User: The target is an AraC family transcriptional regulator from Lachnospiraceae, possibly just one domain.

Target sequence: MIGWNEGVTNAISYIEENLDKELDIKDIADKAYVSAFYFQKIFHVLCEFTVGEYIRNRRLTLAAEKLASTDARVIDVALKYGYDAPDSFGRGF

Starting nanobody, numbered sequentially: QVQLQESGGGLVQAGGSLRLSCAASGSIISKNIVTWYRQAPGKQREWVATMLKSGIIAYASSVEGRFTLSRDNAKNTVYLQMNSLKPEDTAVYYCNLLGKRGHYWGQGTQVTVSS

Computed backbone of the complex, before any changes:
């Protein structure tokens, strides 16, 4: 697992720095130099989240900060961070 | 009710060092992904570093080589050692825990780096 630590750190950095954009599993896995399929397995073992769950939870952190610091409407924040409907987003709090 | 408390912030000259602490009221540090964020006035919250449950650590490129994240599970505390501080590191620093059982964050500690 020595080489995987560096790959995983690259992928985490990529995710965290791009949470407000579309994130494609292939691009994330490329940062770790593995296939998307294999990255999903590694990530789940290390984090106990799927890649999608991790991204969703990080985006909730950014959305909560945005709502607390601005007059942004819930719908506008939900769409920016990739939620399909405001009630899905609201339940994340 | 779990609470997080950041501490260790303050005023320091450029080139100096500070160590931030994030202490939890329960034994939850080892059960969660730990992330530090920072937010300067008028800017969006910026990711600083993340430690996975396994202990693997990722750093933002702006701090890599200068900041070191560590944890002490017996004290239920995470530390962010910040060396070679620059004025652009001035911000409120927030500790965040993410886990399957909850999502926790603190109220932040101010770090001010004077030129």
């Amino acid at each position: 697992m020595i080489g995987w630590n560096e790959g995983v750190t690259n992928a985490i950095s990529y995710i965290e720095e791009n949470l407000d954009k579309e994130l494609d599993i292939k691009d994330i896995a490329d940062k770790a130099y593995v296939s998307a399929f294999y990255f999903q397995k590694i990530f789940h073992v290390l984090c106990e989240f799927t890649v999608g769950e991790y991204i969703r939870n990080r985006r909730l952190t950014l959305a909560a900060e945005k709502l607390a610091s601005t007059d942004a409407r819930v719908i506008d924040v939900a769409l920016k961070y990739g939620y399909d409907a405001p009630d899905s987003f609201g339940r994340g709090f | 009710q779990v609470q997080l408390q950041e501490s260790g912030g303050g005023l320091v000259q450029a080139g100096g060092s500070l160590r931030l602490s994030c202490a939890a009221s329960g034994s939850i540090i080892s059960k969660n992904i730990v992330t530090w964020y920072r937010q300067a006035p008028g800017k969006q919250r910026e990711w600083v570093a993340t430690m996975l449950k396994s202990g693997i650590i990722a750093y933002a490129s702006s701090v890599e080589g200068r900041f070191t994240l560590s944890r002490d599970n017996a004290k239920n505390t995470v530390y962010l050692q910040m060396n070679s501080l620059k004025p652009e590191d001035t911000a409120v620093y927030y500790c965040n825990l993410l886990g399957k059982r909850g999502h926790y964050w603190g109220q932040g500690t101010q770090v001010t780096v004077s030129s």

Reply: All structures here are computed, and calculation rather than measurement decides whether a mutation strengthens, weakens or maintains binding.

User: The binder's Thr50, in CDR2, packs against target Ile12. What does T50K do?

Reply: It is predicted to be severely damaging, and no reliable complex emerges. A long, charged lysine probably cannot fit beside Ile12.

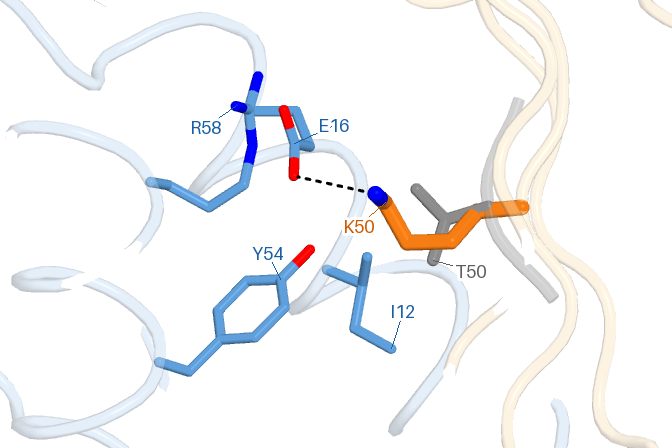
T50K with target Ile12, Glu16, Tyr54 and Arg58; the old side chain is gray, the new one orange and the target blue. Only one of the repeated predictions is pictured each time, with dashes for its possible hydrogen bonds; some don't hold up in repeat predictions, and the text doesn't count them.

User: What about T50V with S54A, where binder Ser54 only grazes target Leu46?

Reply: The pair is predicted to be tolerated, but is not kept. Val50 only brushes the target, while Ala54 packs against Leu46. Valine's threonine-like size may explain why it fits.

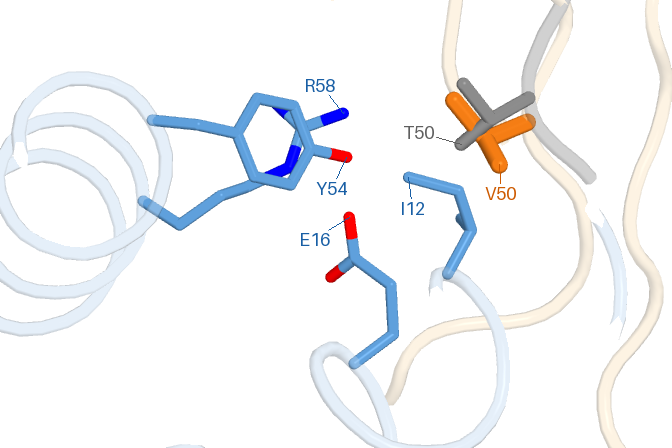
T50V with target Ile12, Glu16, Tyr54 and Arg58.

User: Binder Ile56 rests on target Asn5 and Leu46. And I56L?

Reply: It comes out level in the prediction, so isoleucine stays. Leucine keeps only Asn5, suggesting that this Leu46 contact is dispensable.

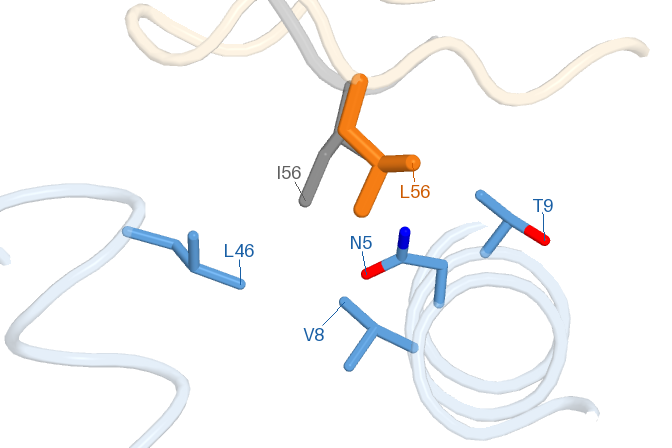
I56L with target Asn5, Val8, Thr9 and Leu46.

User: Its neighbor Ile57 hardly reaches target Thr9. How does I57S fare?

Reply: It is predicted to be harmless, and is not adopted. Serine is equally peripheral, although binder Ser61 gains a backbone hydrogen bond to target Glu17.

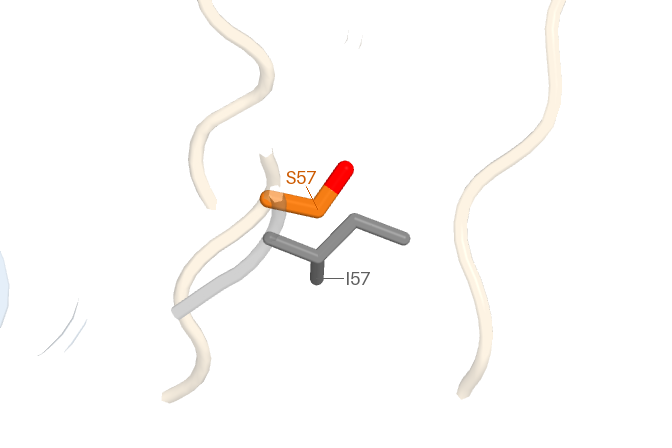
I57S, with no target residue close enough to draw.

User: Binder Tyr59 skims target Ser13. What happens with Y59F?

Reply: The variant ties with the best design so far, which stands. Phenylalanine skims Ser13 too, so the hydroxyl seems unimportant. Binder His103 loses its hydrogen bond to target Thr61 without apparent cost.

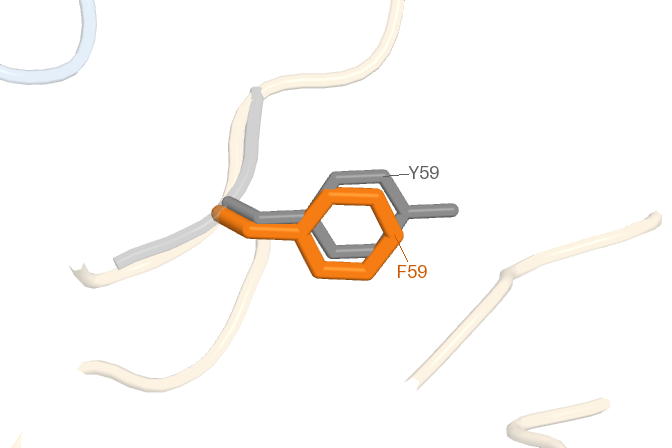
Y59F, with no target residue near enough to show.

User: That CDR3 histidine both bonds to and packs against Thr61. What about H103Y?

Reply: It is predicted to be advantageous and becomes the best design so far. Tyrosine covers target Thr61 and Ala64, and binder Tyr37 gains packing on target Leu62. Broader nonpolar contact along this helix may outweigh the lost hydrogen bond.

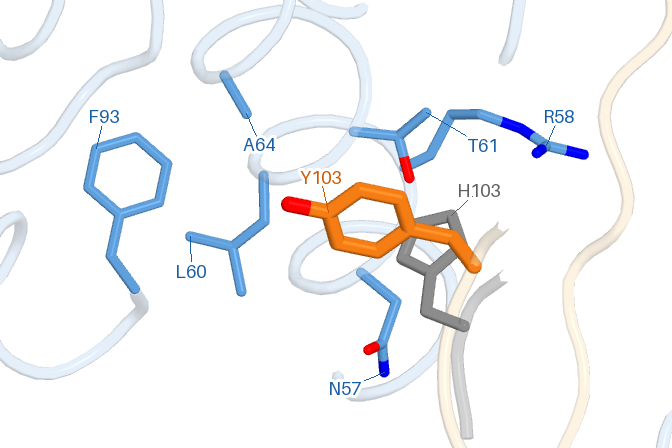
H103Y with target Asn57, Arg58, Thr61 and Ala64.

User: In CDR1, Thr35 hydrogen-bonds to target Arg58. Suppose T35E joins Y59S, at the position skimming Ser13?

Reply: The variant comes out behind in the prediction and is dropped. Glu35 forms a salt bridge with Arg58 but sits near the target's negative Glu16, and binder Asn96 loses its bond to Arg58. Repulsion may cancel the gain, though Y59S could contribute.

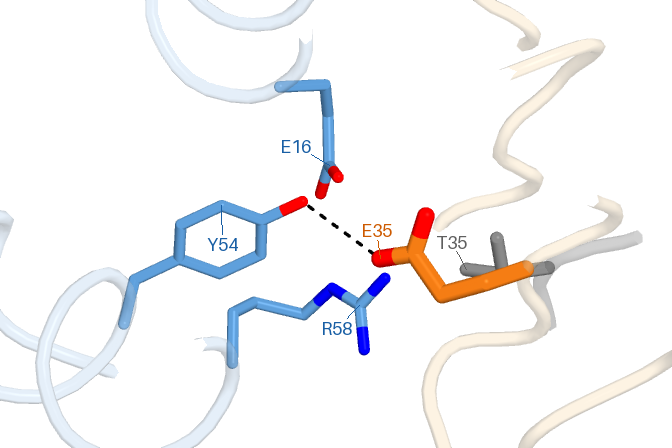
T35E with target Glu16, Tyr54 and Arg58.

User: Binder Tyr103 lies on target Thr61 and Ala64. What does Y103P do?

Reply: It is predicted to be harmful, so tyrosine stays. Proline makes no lasting contact, and binder Tyr37, Leu98 and Lys100 lose contacts with target Arg58, Tyr54 and Phe49, respectively. Its rigid backbone may distort CDR3.

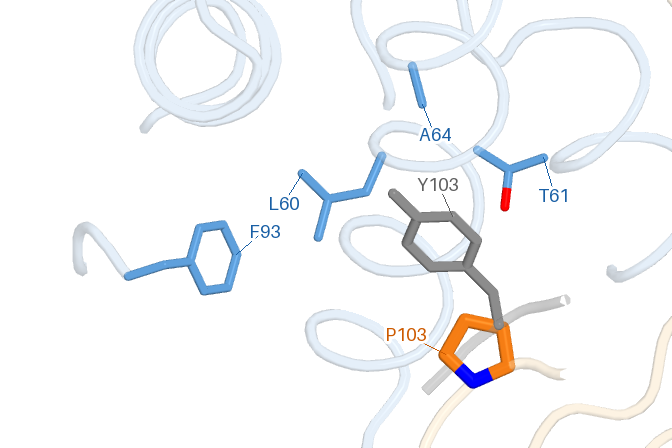
Y103P with target Leu60, Thr61, Ala64 and Phe93.

User: Binder Ile33 touches target Cys47, Phe49 and Tyr54, and Lys53 forms a salt bridge with target Glu48. How about I33V with K53S?

Reply: This variant is superior by the score, and both mutations carry forward. Val33 retains only Tyr54, but binder Ser53 and Ser54 now hydrogen-bond to the target's Leu46 backbone, and Thr50 to Glu16. Smaller side chains may let CDR2 settle closer, though neither mutation can be credited alone.

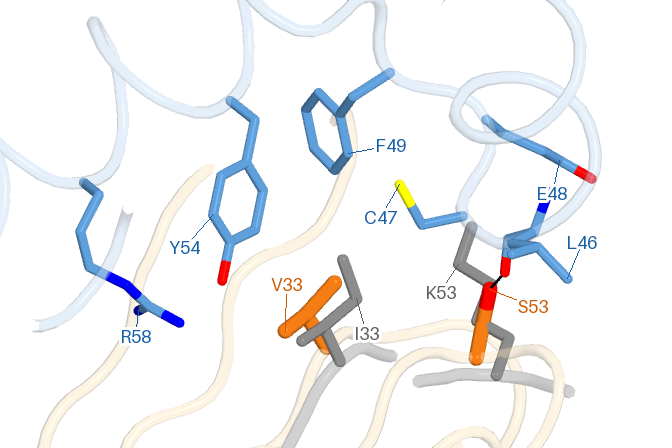
I33V and K53S with target Leu46, Cys47, Glu48, Phe49 and Tyr54.

User: Binder Ser54 now bonds to Leu46, Lys100 contacts target Glu48, Phe49 and Glu53, and Tyr103 covers Thr61 and Ala64. What of S54V, K100Y and Y103T?

Reply: Together they fall far behind in the prediction and are discarded. Thr103 bonds to Thr61, but Val54 loses the hydrogen bonds to Leu46, and Tyr100 gives up Phe49 and the Glu53 salt bridge. Either loss could matter.

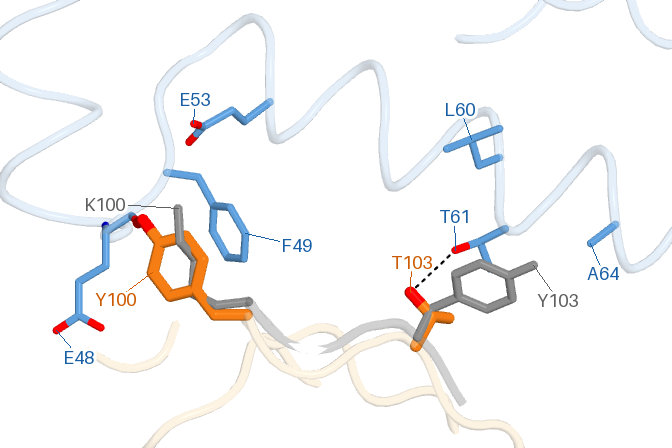
K100Y and Y103T with target Glu48, Phe49, Glu53 and Thr61.

User: Binder Leu98 packs against target Phe49, Tyr54 and Asn57, while Thr35 holds Arg58 and Ser54 holds Leu46. What about T35N, S54E and L98Y?

Reply: The combination is predicted to be very damaging, with no dependable binding pose, and is set aside. Three larger side chains may crowd the interface, but their effects cannot be separated.

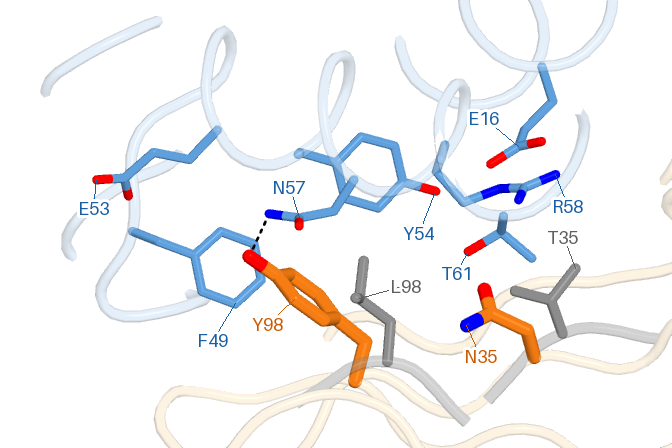
L98Y and T35N with target Phe49, Tyr54, Asn57 and Arg58.

User: Binder Val34 has no stable target contact, Ile57 grazes Thr9, and Tyr103 covers Thr61 and Ala64. How do V34M, I57V and Y103S fare?

Reply: They come out ahead in the prediction, giving a new best design so far. Ser103 packs against and hydrogen-bonds to Thr61, while Met34 and Val57 stay peripheral. Binder Val33 gains target Phe49 and Leu52 gains Leu46, hinting at a snugger fit that no single mutation can claim.

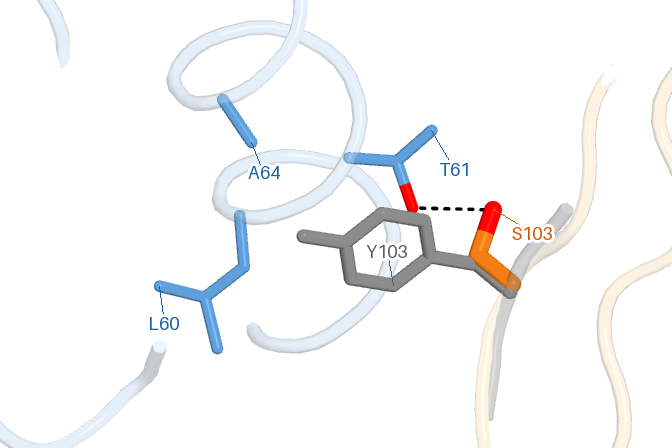
Y103S with target Leu60, Thr61 and Ala64.

User: Binder Leu52 sits against target Ile12, Leu46 and Cys47, Gly99 brushes Phe49, and Arg101 has no steady partner. And L52I, G99S and R101E?

Reply: They are predicted to be tolerated, without being kept. Ile52 preserves all three contacts, and the other two positions remain marginal, which probably explains the tie.

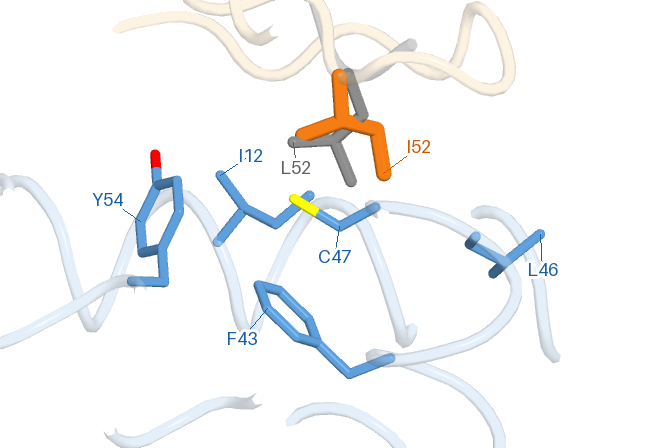
L52I with target Ile12, Leu46 and Cys47.

User: Binder Val33 packs on target Phe49 and Tyr54, Gly99 brushes Phe49, and Ser103 bonds to Thr61. What about V33T, G99S and S103A?

Reply: The prediction is about even, so nothing carries forward. Thr33 makes only faint contacts, Ser99 still brushes Phe49, and Ala103 packs on Thr61 without a hydrogen bond. Neither that bond nor Val33's packing appears essential.

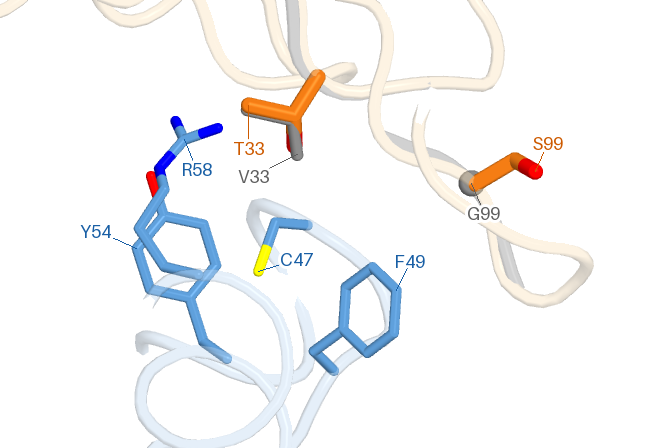
V33T and G99S with target Cys47, Phe49, Tyr54 and Arg58.

User: Binder Ser54 bonds to target Leu46, Ile56 touches Trp4 and Leu46, and Asn96 bonds to Arg58. What do S54V, I56M and N96D do?

Reply: The variant is greatly inferior by the score and is dropped. Met56 touches more of the target, but Val54 again loses the Leu46 hydrogen bonds. Asp96 pairs with Arg58 yet approaches the target's negative Glu65, while binder Thr35 and Tyr37 lose their Arg58 bonds. Disruption of either polar network could be responsible.

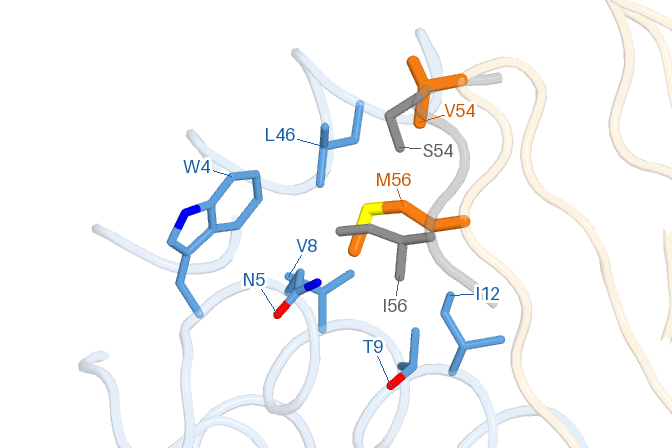
I56M and S54V with target Trp4, Asn5, Val8, Thr9 and Leu46.

User: Binder Leu52 contacts target Ile12, Leu46 and Cys47, Ser53 bonds to Leu46, and Tyr59's backbone now bonds to Ser13. How about L52T, S53Y and Y59L?

Reply: They are predicted to be harmful and are not kept. Thr52 loses Ile12, and Leu59 loses the Ser13 bond. Tyr53 spreads over Leu46 to Glu48, but Ser54 loses a bond to Leu46, so added bulk may unsettle the loop.

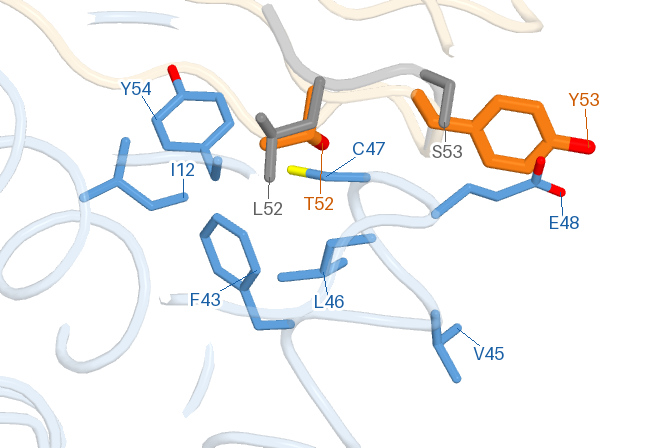
L52T and S53Y with target Ile12, Leu46, Cys47 and Glu48.

User: What if Ser53, with its bond to the Leu46 backbone, changes alone through S53R?

Reply: That comes out behind in the prediction, so serine stays. Arginine forms a salt bridge with target Glu48, but binder Ser54 again loses a bond to Leu46. A small residue here seems worth more than the charge pair.

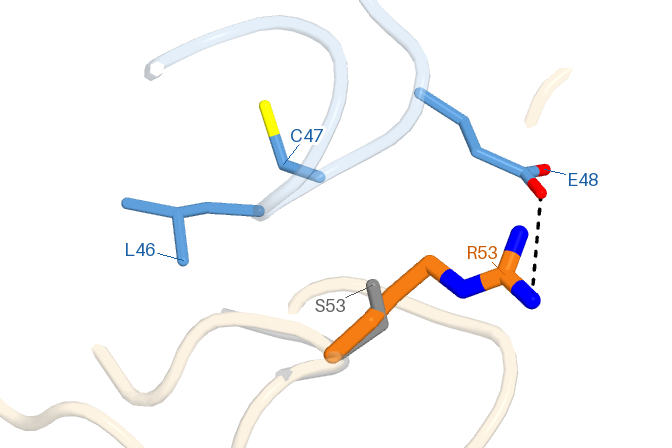
S53R with target Leu46, Cys47 and Glu48.

User: Binder Gly99 brushes target Phe49, and Ser103 packs against and bonds to Thr61. What about G99V with S103G?

Reply: The pair is inferior by the score and is left out. Val99 only grazes target Phe49 and Asn57, and Gly103 bonds to Thr61 through its backbone but no longer packs there. That lost packing, or a changed CDR3 shape, may be the cost.

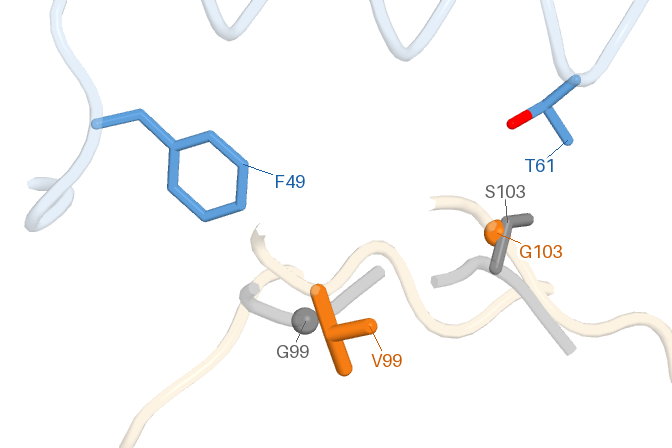
S103G and G99V with target Phe49 and Thr61.

User: Which design is best overall?

Reply: The one carrying I33V, V34M, K53S, I57V and H103S. It comes out far ahead of the start in the prediction, with a confidently modelled interface.

Its sequence: QVQLQESGGGLVQAGGSLRLSCAASGSIISKNVMTWYRQAPGKQREWVATMLSSGIVAYASSVEGRFTLSRDNAKNTVYLQMNSLKPEDTAVYYCNLLGKRGSYWGQGTQVTVSS

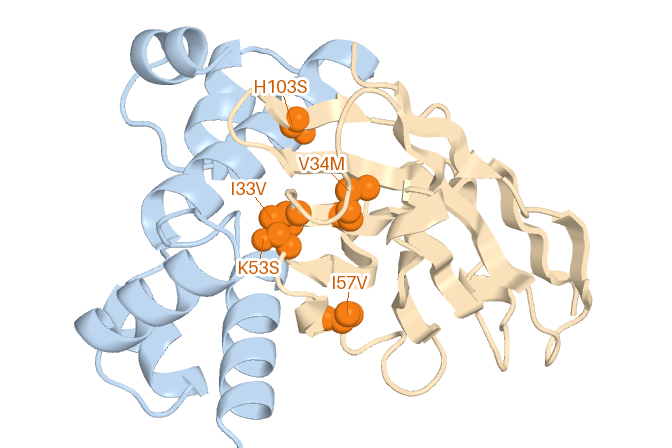
The final complex, with the target pale blue, the binder pale orange and the changed side chains as orange spheres.

User: What does this target want from a binder?

Reply: The predictions favor small serines at binder positions 53 and 54, bonding to the target's Leu46 backbone, beside leucine or isoleucine at 52 against Ile12, Leu46 and Cys47. Position 50 suits a compact threonine or valine. Neutral polar groups on binder Thr35, Tyr37 and Asn96 hold target Arg58, while Leu98 covers Phe49 and Tyr54, and Lys100 pairs with Glu53. In the framework, binder Trp47 lies on target Ser13, Glu16 and Glu17, and Arg45 pairs with Glu65. Position 103 does well packing on Thr61, as serine, alanine and tyrosine do.

The predictions disfavor lysine at 50, arginine at 53 and proline at 103. Less certainly, since they appear only in combinations, they also disfavor replacing Ser54 with valine or glutamate, and placing acids at 35 or 96, where reaching Arg58 means approaching a target glutamate.